# Shaping an antibody Fv against glucose-inhibited division protein B

Target sequence: MKPLLAAALCTLLLTACGTNSGVVTLETLVDMQNEYHGERVATRGVVRTFEKPRHYWIEDDKLNRVALQPEDQLPALVGRTVRVVGTFSYTPSTGRIITIEQMELEL

Starting Fv sequence: VH: EVQLVQSGAEVKKPGESLKISCKGSGYSATSNLIGWVRQMPGKGLEWMGIILLNDNVIRYSPSFQGQVTISADKSISTAYLQWSSLKASDTAMYYCAREDVRLEHYDFWGQGTLVTVSS VL: DIQMTQSPSSLSASVGDRVTITCRASQSINDILNWYQQKPGKAPKLLIYAASYLQSGVPSRFSGSGSGTDFTLTISSLQPEDFATYYCQQYRYVPYTFGQGTKVEVK

Here is the predicted structure of the unmutated complex.
């Protein structure tokens, strides 16, 4: 079963094959946050957090950010790069969120 | 409630060093994204950079990279802005502000620190 | 860097007037724009985020609109406490940038 690649193909048909293997960048998700709302996406970033209110997100080196939910496996991943697949949502009152379906550590 | 208290006004000469502070208080002040904003006399606002106090992750505006040092001591919920050698053109009001990481706006501001560098 | 251009640079108004301030970005920033109010000798205060969302505690006479490159802040009926300088700020691209400000003065 290769759900990460299949999921990326479903939502990332505009992504060139062989460059990022169907991964949408955080920059693109922010640029097109309204277009990706409700879409299943694959992306990557470094896991960050702060203690109160407790909040986990992934970010890139340009400060593009997306929050991650649910949070139960995230404490062990802080400071690590992850690849995540899930449903992306955006509203101005909630910000950008991925509801995680799959997540794995990436180098 | 969250409060940001900045160090007092400074009068300096060109070439001197300076470190100003921004201390957070309120609920948990140790978990903040603190931005620094410059306002030159009679001018608008300029974003200088941001620090995540929890991890000391820092991003600078290119215009300020190498011109100032942003740092923090999370054990006392304090962010710093530092110059190794002040110039007259550094005369300005300097604000710190807390960024809401999810909504990406500055919802709490310090009172400002006036820095005067007279040649 | 994204240039933010406000119009007008200043205006004179009376209590009760409808005040409109515009902000133009040098390239599309979606709705990733904040409005701040600054009174003399005071720190800026957040009014509007995500172009059109009112910050908690801000009076409903303030409203924002726009997307892409053109944005508007409106004060429907100016009050004595609204004489101040107003700044738009984009946060789509680092470095974050502010407009040059619009000073609203008593007529």
């Amino acid at each position: 079963m290769k759900p990460l690649l299949a999921a990326a193909l479903c939502t990332l048909l505009l992504t060139a094959c062989g460059t990022n293997s169907g991964v949408v960048t955080l920059e693109t998700l922010v640029d097109m946050q309204n277009e990706y709302h409700g879409e299943r996406v694959a992306t990557r970033g470094v896991v960050r957090t702060f203690e109160k209110p407790r909040h986990y997100w992934i970010e890139d080196d340009k400060l593009n950010r997306v929050a991650l939910q649910p949070e139960d496996q995230l404490p062990a991943l802080v400071g690590r790069t992850v690849r995540v697949v899930g449903t992306f949502s955006y509203t101005p009152s909630t910000g950008r969120i991925i509801t995680i379906e799959q997540m794995e550590l990436e180098l | 409630e969250v409060q940001l208290v900045q160090s007092g006004a400074e009068v300096k000469k060109p070439g001197e060093s300076l470190k100003i502070s921004c201390k957070g208080s309120g609920y948990s002040a140790t978990s903040n994204l603190i931005g620094w904003v410059r306002q030159m006399p009679g001018k608008g606002l300029e974003w200088m950079g941001i620090i995540l106090l929890n991890d000391n992750v820092i991003r600078y505006s290119p215009s300020f990279q190498g011109q100032v040092t942003i740092s923090a001591d999370k054990s006392i919920s304090t962010a710093y802005l530092q110059w190794s050698s002040l110039k007259a053109s550094d005369t300005a009001m300097y604000y710190c502000a807390r960024e809401d990481v999810r909504l990406e706006h500055y919802d709490f501001w310090g009172q400002g620190t006036l820095v005067t560098v007279s040649s | 860097d994204i240039q933010m251009t406000q119009s007008p640079s200043s205006l004179s108004a009376s209590v009760g007037d409808r005040v409109t301030i515009t902000c133009r970005a040098s390239q599309s920033i979606n709705d990733i724009l904040n409005w701040y109010q600054q009174k003399p000798g005071k720190a800026p205060k957040l009014l509007i985020y995500a172009a059109s969302y009112l910050q908690s505690g801000v009076p409903s006479r303030f409203s924002g609109s726009g997307s892409g490159t053109d944005f508007t802040l409106t004060i429907s009926s100016l009050q004595p406490e609204d004489f101040a300088t107003y700044y738009c700020q984009q946060y789509r691209y680092v470095p974050y940038t502010f407009g040059q400000g619009t000073k609203v003065e008593v007529k």

The target is glucose-inhibited division protein B from Gammaproteobacteria, possibly a single domain of it. The site spans a helical stretch around Asp31, strands bearing Trp57, Leu63 and Arg65, and a loop at Pro92.

All structures and outcomes here are computed, and none has been confirmed by experiment. Binder residues are marked HC (heavy chain) or LC (light chain) and numbered sequentially along each chain; unmarked residues are the target's. Each trial mutates the template, the best design so far, and is compared with it.

## Trial 1: HC Ser31→Arg, LC Asn30→Phe, LC Arg92→Phe

HC Ser31 grazes Phe50, and LC Asn30 hydrogen-bonds to Asp31's backbone. LC Arg92, in CDR-L3, salt-bridges Asp31, rests on Val30 and hydrogen-bonds to Asn64 and Glu27's backbone. Do these mutations improve predicted binding?

Result: No, they make it far worse. The variant has no reliable pose, so its contacts are unknown. Phenylalanine cannot supply polar side-chain bonds, which may explain the loss.

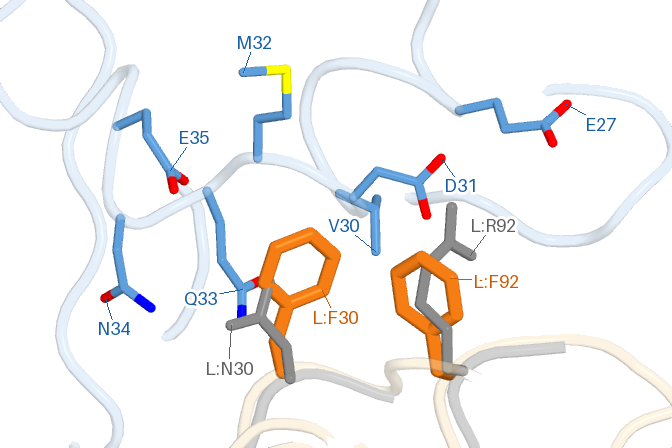
LC Arg92→Phe and LC Asn30→Phe, overlaid on the earlier pose near Glu27, Val30 and Asp31, with old side chains gray, new ones orange and target residues blue. In every panel, a dashed line is a polar contact in that particular model; the text goes by what most predictions agree on, which may be fewer bonds.

## Trial 2: HC Ser31→Leu, HC Glu104→Asp, LC Tyr53→Thr

HC Ser31 brushes Phe50, HC Glu104 salt-bridges Arg65 and Arg96, and LC Tyr53 lies against Pro92. Should this combination be avoided?

Result: Yes, predicted binding drops. HC Asp104 keeps the salt bridges, but HC Leu31 finds no stable contact and LC Thr53 only skims Pro92. Reduced packing may contribute, though no mutation is isolated.

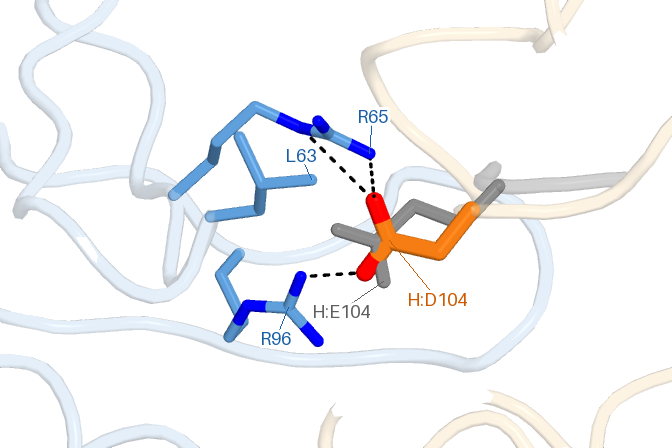
HC Glu104→Asp with Leu63, Arg65 and Arg96.

## Trial 3: HC Leu33→Tyr, LC Val94→Leu

HC Leu33, in CDR-H1, hardly reaches Arg65, while LC Val94 packs against Leu63. Do these mutations help or hurt?

Result: They help predicted binding, and both enter the template. HC Tyr33 hydrogen-bonds to Glu59 and packs against Leu63 and Arg65, while LC Leu94 extends to Lys62. The larger side chains probably fill unused space, with tyrosine's ring and hydroxyl suiting a partly greasy, partly charged surface.

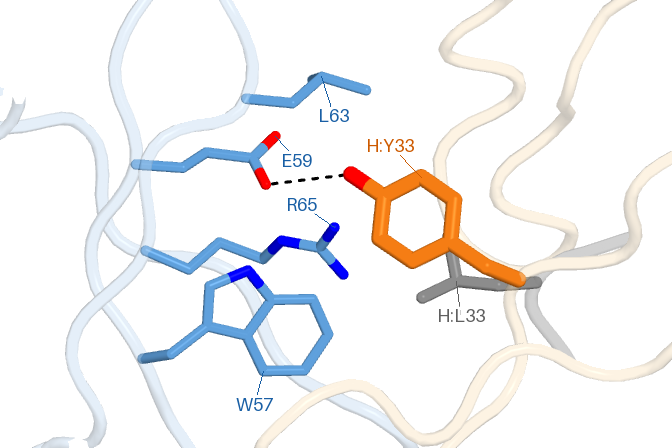
HC Leu33→Tyr with Trp57, Glu59, Leu63 and Arg65.

## Trial 4: HC Leu52→Tyr

HC Leu52, in CDR-H2, rests on Trp57. What does tyrosine do to the strength of the complex?

Result: It strengthens the modelled complex and is carried forward. HC Tyr52 retains Trp57, adds packing against Arg48 and hydrogen-bonds to Thr49's backbone. The gain likely comes from a broader ring whose hydroxyl can reach the strand.

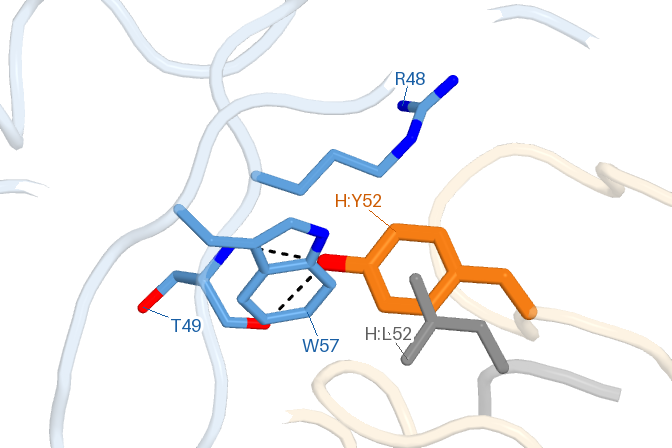
HC Leu52→Tyr with Arg48, Thr49 and Trp57.

## Trial 5: HC Val101→Met, HC Arg102→Gln

In CDR-H3, HC Val101 packs against Trp57 and Arg65. HC Arg102 lies against His55 and Thr94, hydrogen-bonding to the latter's backbone. Can I order this pair without worrying about losing binding?

Result: No, binding is predicted to fall. HC Met101 adds Phe50, and HC Gln102 bonds to both His55 and Thr94's backbone. Packing on Thr94 disappears, as does HC Tyr27's contact with Lys52, but the contacts give no clear explanation.

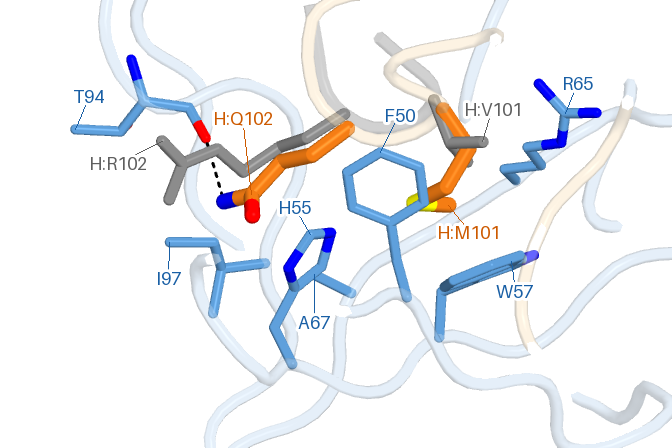
HC Val101→Met and HC Arg102→Gln with Phe50, His55, Trp57, Arg65 and Thr94.

## Trial 6: HC Tyr33→Leu, HC Arg102→Ile

HC Tyr33 covers Trp57, Glu59, Leu63 and Arg65 and bonds to Glu59. HC Arg102 engages His55 and Thr94. What are these mutations likely to do to binding?

Result: They are predicted to diminish it greatly. HC Leu33 merely grazes Arg65, and HC Ile102 sits loosely near His55 and Thr94. Both positions lose packing and hydrogen bonding, so either could be responsible.

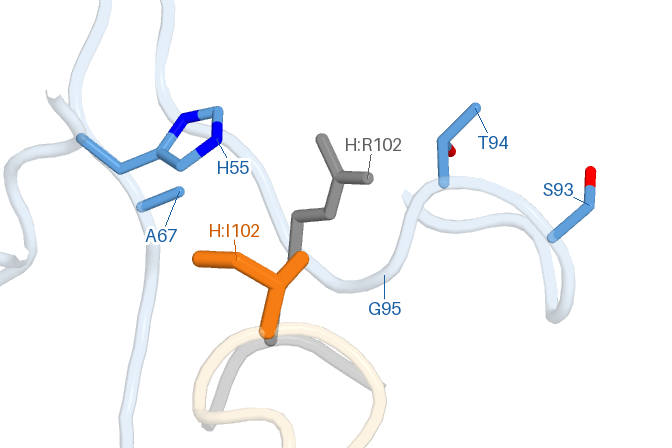
HC Arg102→Ile with His55, Ala67, Thr94 and Gly95.

## Trial 7: LC Arg92→Phe

LC Arg92 links Glu27, Val30, Asp31 and Asn64. Does phenylalanine alone improve predicted binding?

Result: No, it makes it much worse. The ring packs against Val30 and Asp31, but the salt bridge and hydrogen bonds vanish, and HC Arg102 lets go of Thr94. This acidic patch apparently needs arginine's charge and hydrogen-bond donors.

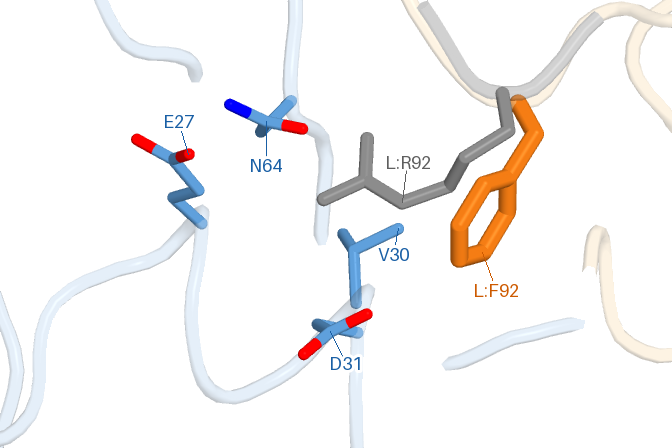
LC Arg92→Phe with Glu27, Val30, Asp31 and Asn64.

## Trial 8: LC Tyr53→Thr, LC Tyr96→Trp

LC Tyr53 lies against Pro92 and Ser93, while LC Tyr96 just brushes Leu63. Should this pair be avoided?

Result: No, it boosts predicted binding, and both join the template. LC Thr53 keeps only Ser93, whereas LC Trp96 packs against Leu63. The larger ring on this hydrophobic side chain is a plausible but unisolated cause.

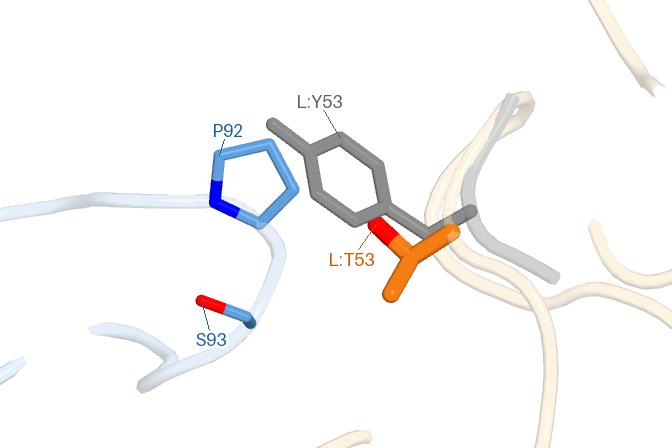
LC Tyr53→Thr with Pro92 and Ser93.

## Trial 9: HC Ser28→Gly, HC Ala29→Ser

HC Ser28 touches Glu51, and HC Ala29 has no lasting target contact. Do these mutations help or hurt?

Result: Neither, in the prediction, so the template stands. Neither new residue holds a contact, suggesting that this edge of CDR-H1 contributes little.

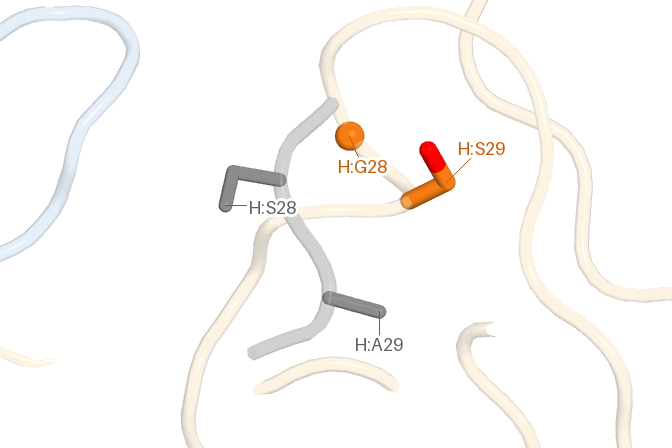
HC Ser28→Gly and HC Ala29→Ser, with the old binder overlaid on the new pose and no target residue close enough to draw.

## Trial 10: HC Ser28→Gly, HC Glu104→Asp

HC Ser28 meets Glu51, and HC Glu104 salt-bridges Arg96. What does this pair do to the strength of the complex?

Result: Nothing notable is predicted, and neither is kept. HC Gly28 skims Phe50, Glu51 and Lys52, while HC Asp104 preserves the bridge. The shorter acid seems long enough.

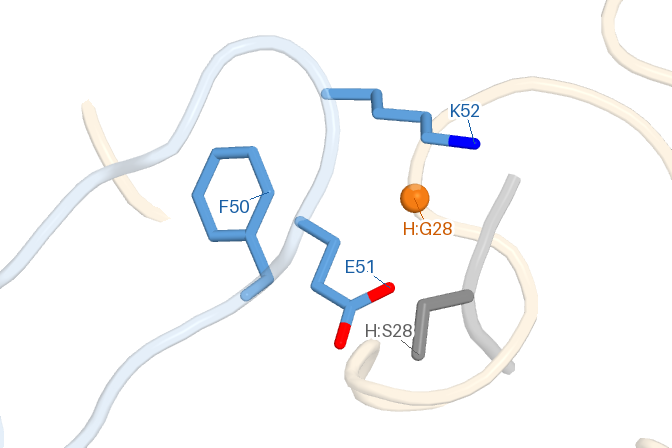
HC Ser28→Gly with Phe50, Glu51 and Lys52.

## Trial 11: LC Asn30→Phe, LC Arg92→Gln

LC Asn30 bonds to the backbones of Val30 and Asp31, beside LC Arg92's network. Can I order these mutations without worrying about losing binding?

Result: No, expect a large drop. LC Phe30 packs against Asp31 without hydrogen bonding, and LC Gln92 scarcely reaches Val30 and Asp31. A shorter, neutral side chain appears unable to replace arginine, though LC Phe30 may share the blame.

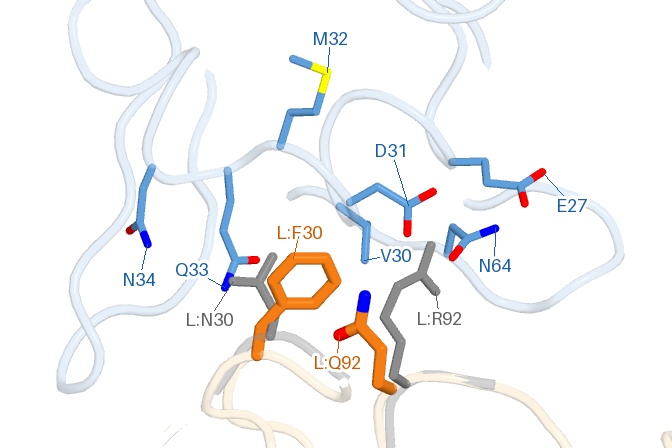
LC Arg92→Gln and LC Asn30→Phe with Glu27, Val30, Asp31 and Asn64.

## Trial 12: HC Asn54→Lys, HC Arg102→Asp, LC Asp31→Asn

HC Asn54 has no stable contact, HC Arg102 packs against His55, Ala67 and Thr94, and LC Asp31 hydrogen-bonds to Gln33 and Tyr90. What are these mutations likely to do to binding?

Result: They are predicted to enhance it, and all enter the template. HC Lys54 grazes Thr49 and Val78, HC Asp102 hydrogen-bonds to His55, and LC Asn31 keeps the existing bonds. HC Gln102 also bonded to His55 in a weaker variant, so that bond alone is a doubtful explanation. The altered charges may matter.

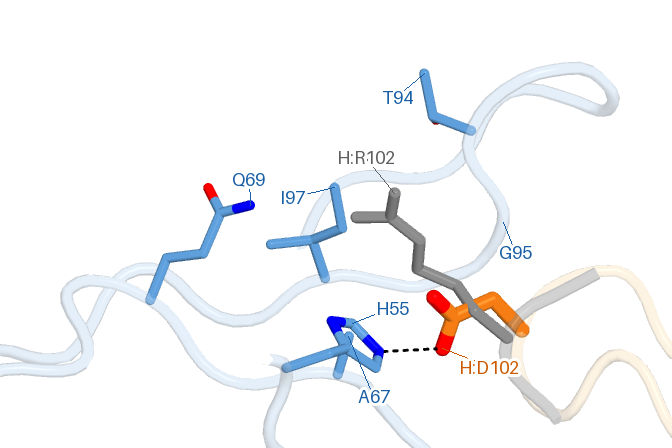
HC Arg102→Asp with His55, Ala67 and Thr94.

## Trial 13: LC Trp96→Asp

LC Trp96 packs against Leu63. Does aspartate improve predicted binding?

Result: No, it makes it worse. LC Asp96 holds no target contact. A small, charged side chain presumably leaves Leu63 poorly covered.

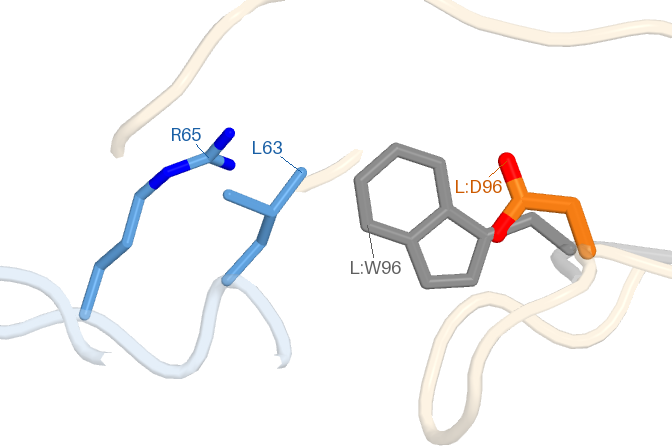
LC Trp96→Asp with Leu63 and Arg65.

## Trial 14: LC Arg92→Trp, LC Leu94→Ile

LC Arg92 bonds to Glu27, Asp31 and Asn64, while LC Leu94 spans Lys62 and Leu63. Should this pair be avoided?

Result: Yes, predicted binding drops sharply. LC Trp92 packs against Val30 and Asp31 without polar bonds, and LC Ile94 loses Lys62. As with phenylalanine, aromatic bulk seems a poor substitute for arginine.

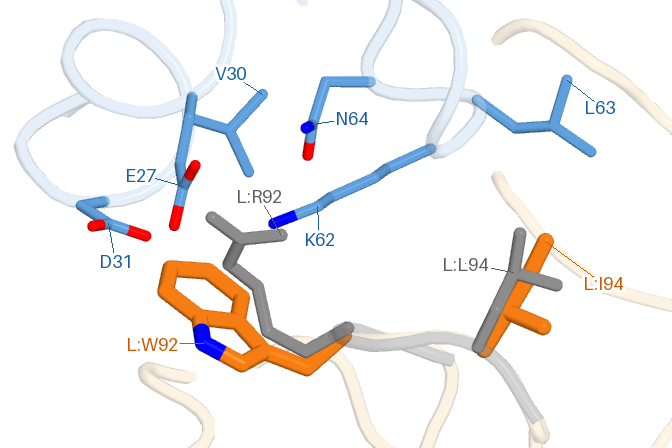
LC Arg92→Trp and LC Leu94→Ile with Glu27, Asp31, Lys62, Leu63 and Asn64.

## Trial 15: HC Glu104→Asp, LC Ile29→Val, LC Asn30→Thr

HC Glu104 pairs with Arg96, LC Ile29 makes no steady contact, and LC Asn30 bonds to Asp31's backbone. Do these mutations help or hurt?

Result: Neither, as modelled, and the template stays. HC Asp104 keeps the bridge, LC Val29 remains out of contact, and LC Thr30 trades the hydrogen bond for packing, apparently at little cost.

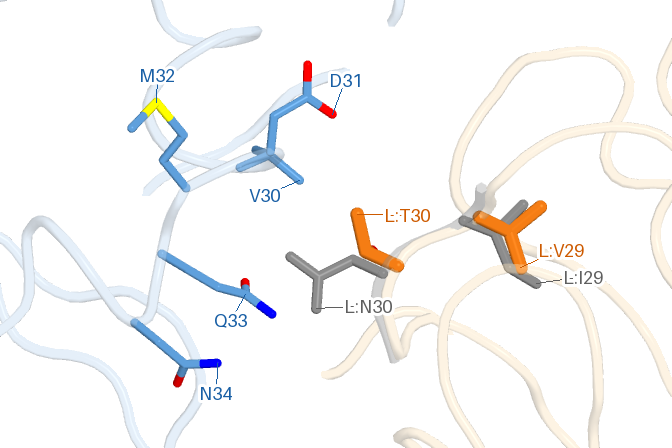
LC Asn30→Thr and LC Ile29→Val with Val30, Asp31 and Gln33.

## Trial 16: HC Asp55→Ser, LC Asn30→Thr

HC Asp55 salt-bridges Arg48, and LC Asn30 bonds to Asp31's backbone. What does this pair do to the strength of the complex?

Result: Nothing notable is predicted, and neither is kept. HC Ser55 only brushes Arg48, and LC Thr30 packs against Asp31. The lost bridge may be worth little, as is common where water competes for the charges.

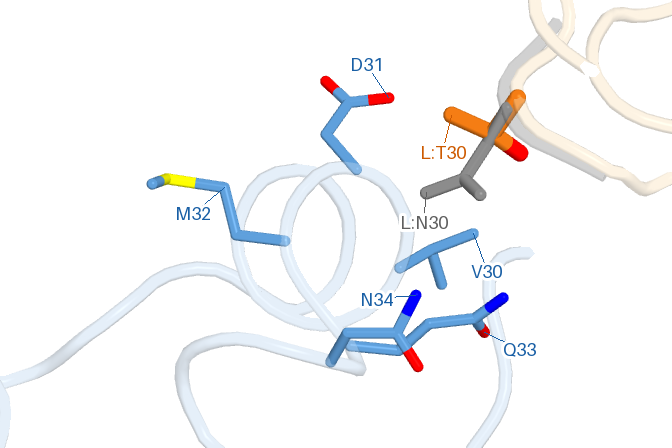
LC Asn30→Thr with Val30, Asp31 and Gln33.

## The final design

The best design comes from trial 12 and is predicted to bind far better than the start, with a confidently modelled interface. It carries HC Leu33→Tyr, Leu52→Tyr, Asn54→Lys and Arg102→Asp on the heavy chain, and LC Asp31→Asn, Tyr53→Thr, Val94→Leu and Tyr96→Trp on the light chain.

Final sequence: VH: EVQLVQSGAEVKKPGESLKISCKGSGYSATSNYIGWVRQMPGKGLEWMGIIYLKDNVIRYSPSFQGQVTISADKSISTAYLQWSSLKASDTAMYYCAREDVDLEHYDFWGQGTLVTVSS VL: DIQMTQSPSSLSASVGDRVTITCRASQSINNILNWYQQKPGKAPKLLIYAASTLQSGVPSRFSGSGSGTDFTLTISSLQPEDFATYYCQQYRYLPWTFGQGTKVEVK

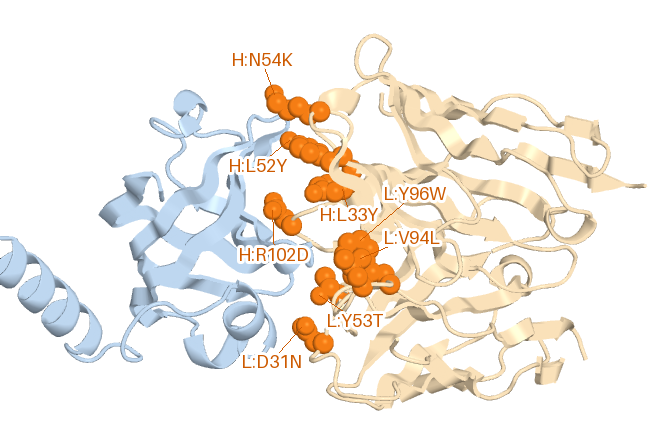
The final complex, with the target pale blue, the binder pale orange and side chains that differ from the start as orange spheres.

## What does this target want from a binder?

The predictions most clearly favor arginine at LC 92, bonding to Glu27, Asp31 and Asn64. On the strands, they favor tyrosines that both pack and hydrogen-bond: HC 52 at Arg48, Thr49 and Trp57, and HC 33 at Glu59, Leu63 and Arg65. Leu63 suits hydrophobic cover from LC Leu94 and LC Trp96.

The favored design also has acids at HC 99 and HC 104 facing Arg65 and Arg96, and HC Asp102 at His55, though their individual worth is untested. HC 28, HC 29 and HC 55 appear tolerant of small replacements, as does LC 30 of threonine.

The predictions argue against neutral or aromatic replacements at LC 92, aspartate at LC 96, and stripping the polar groups from HC 33 and HC 102 together.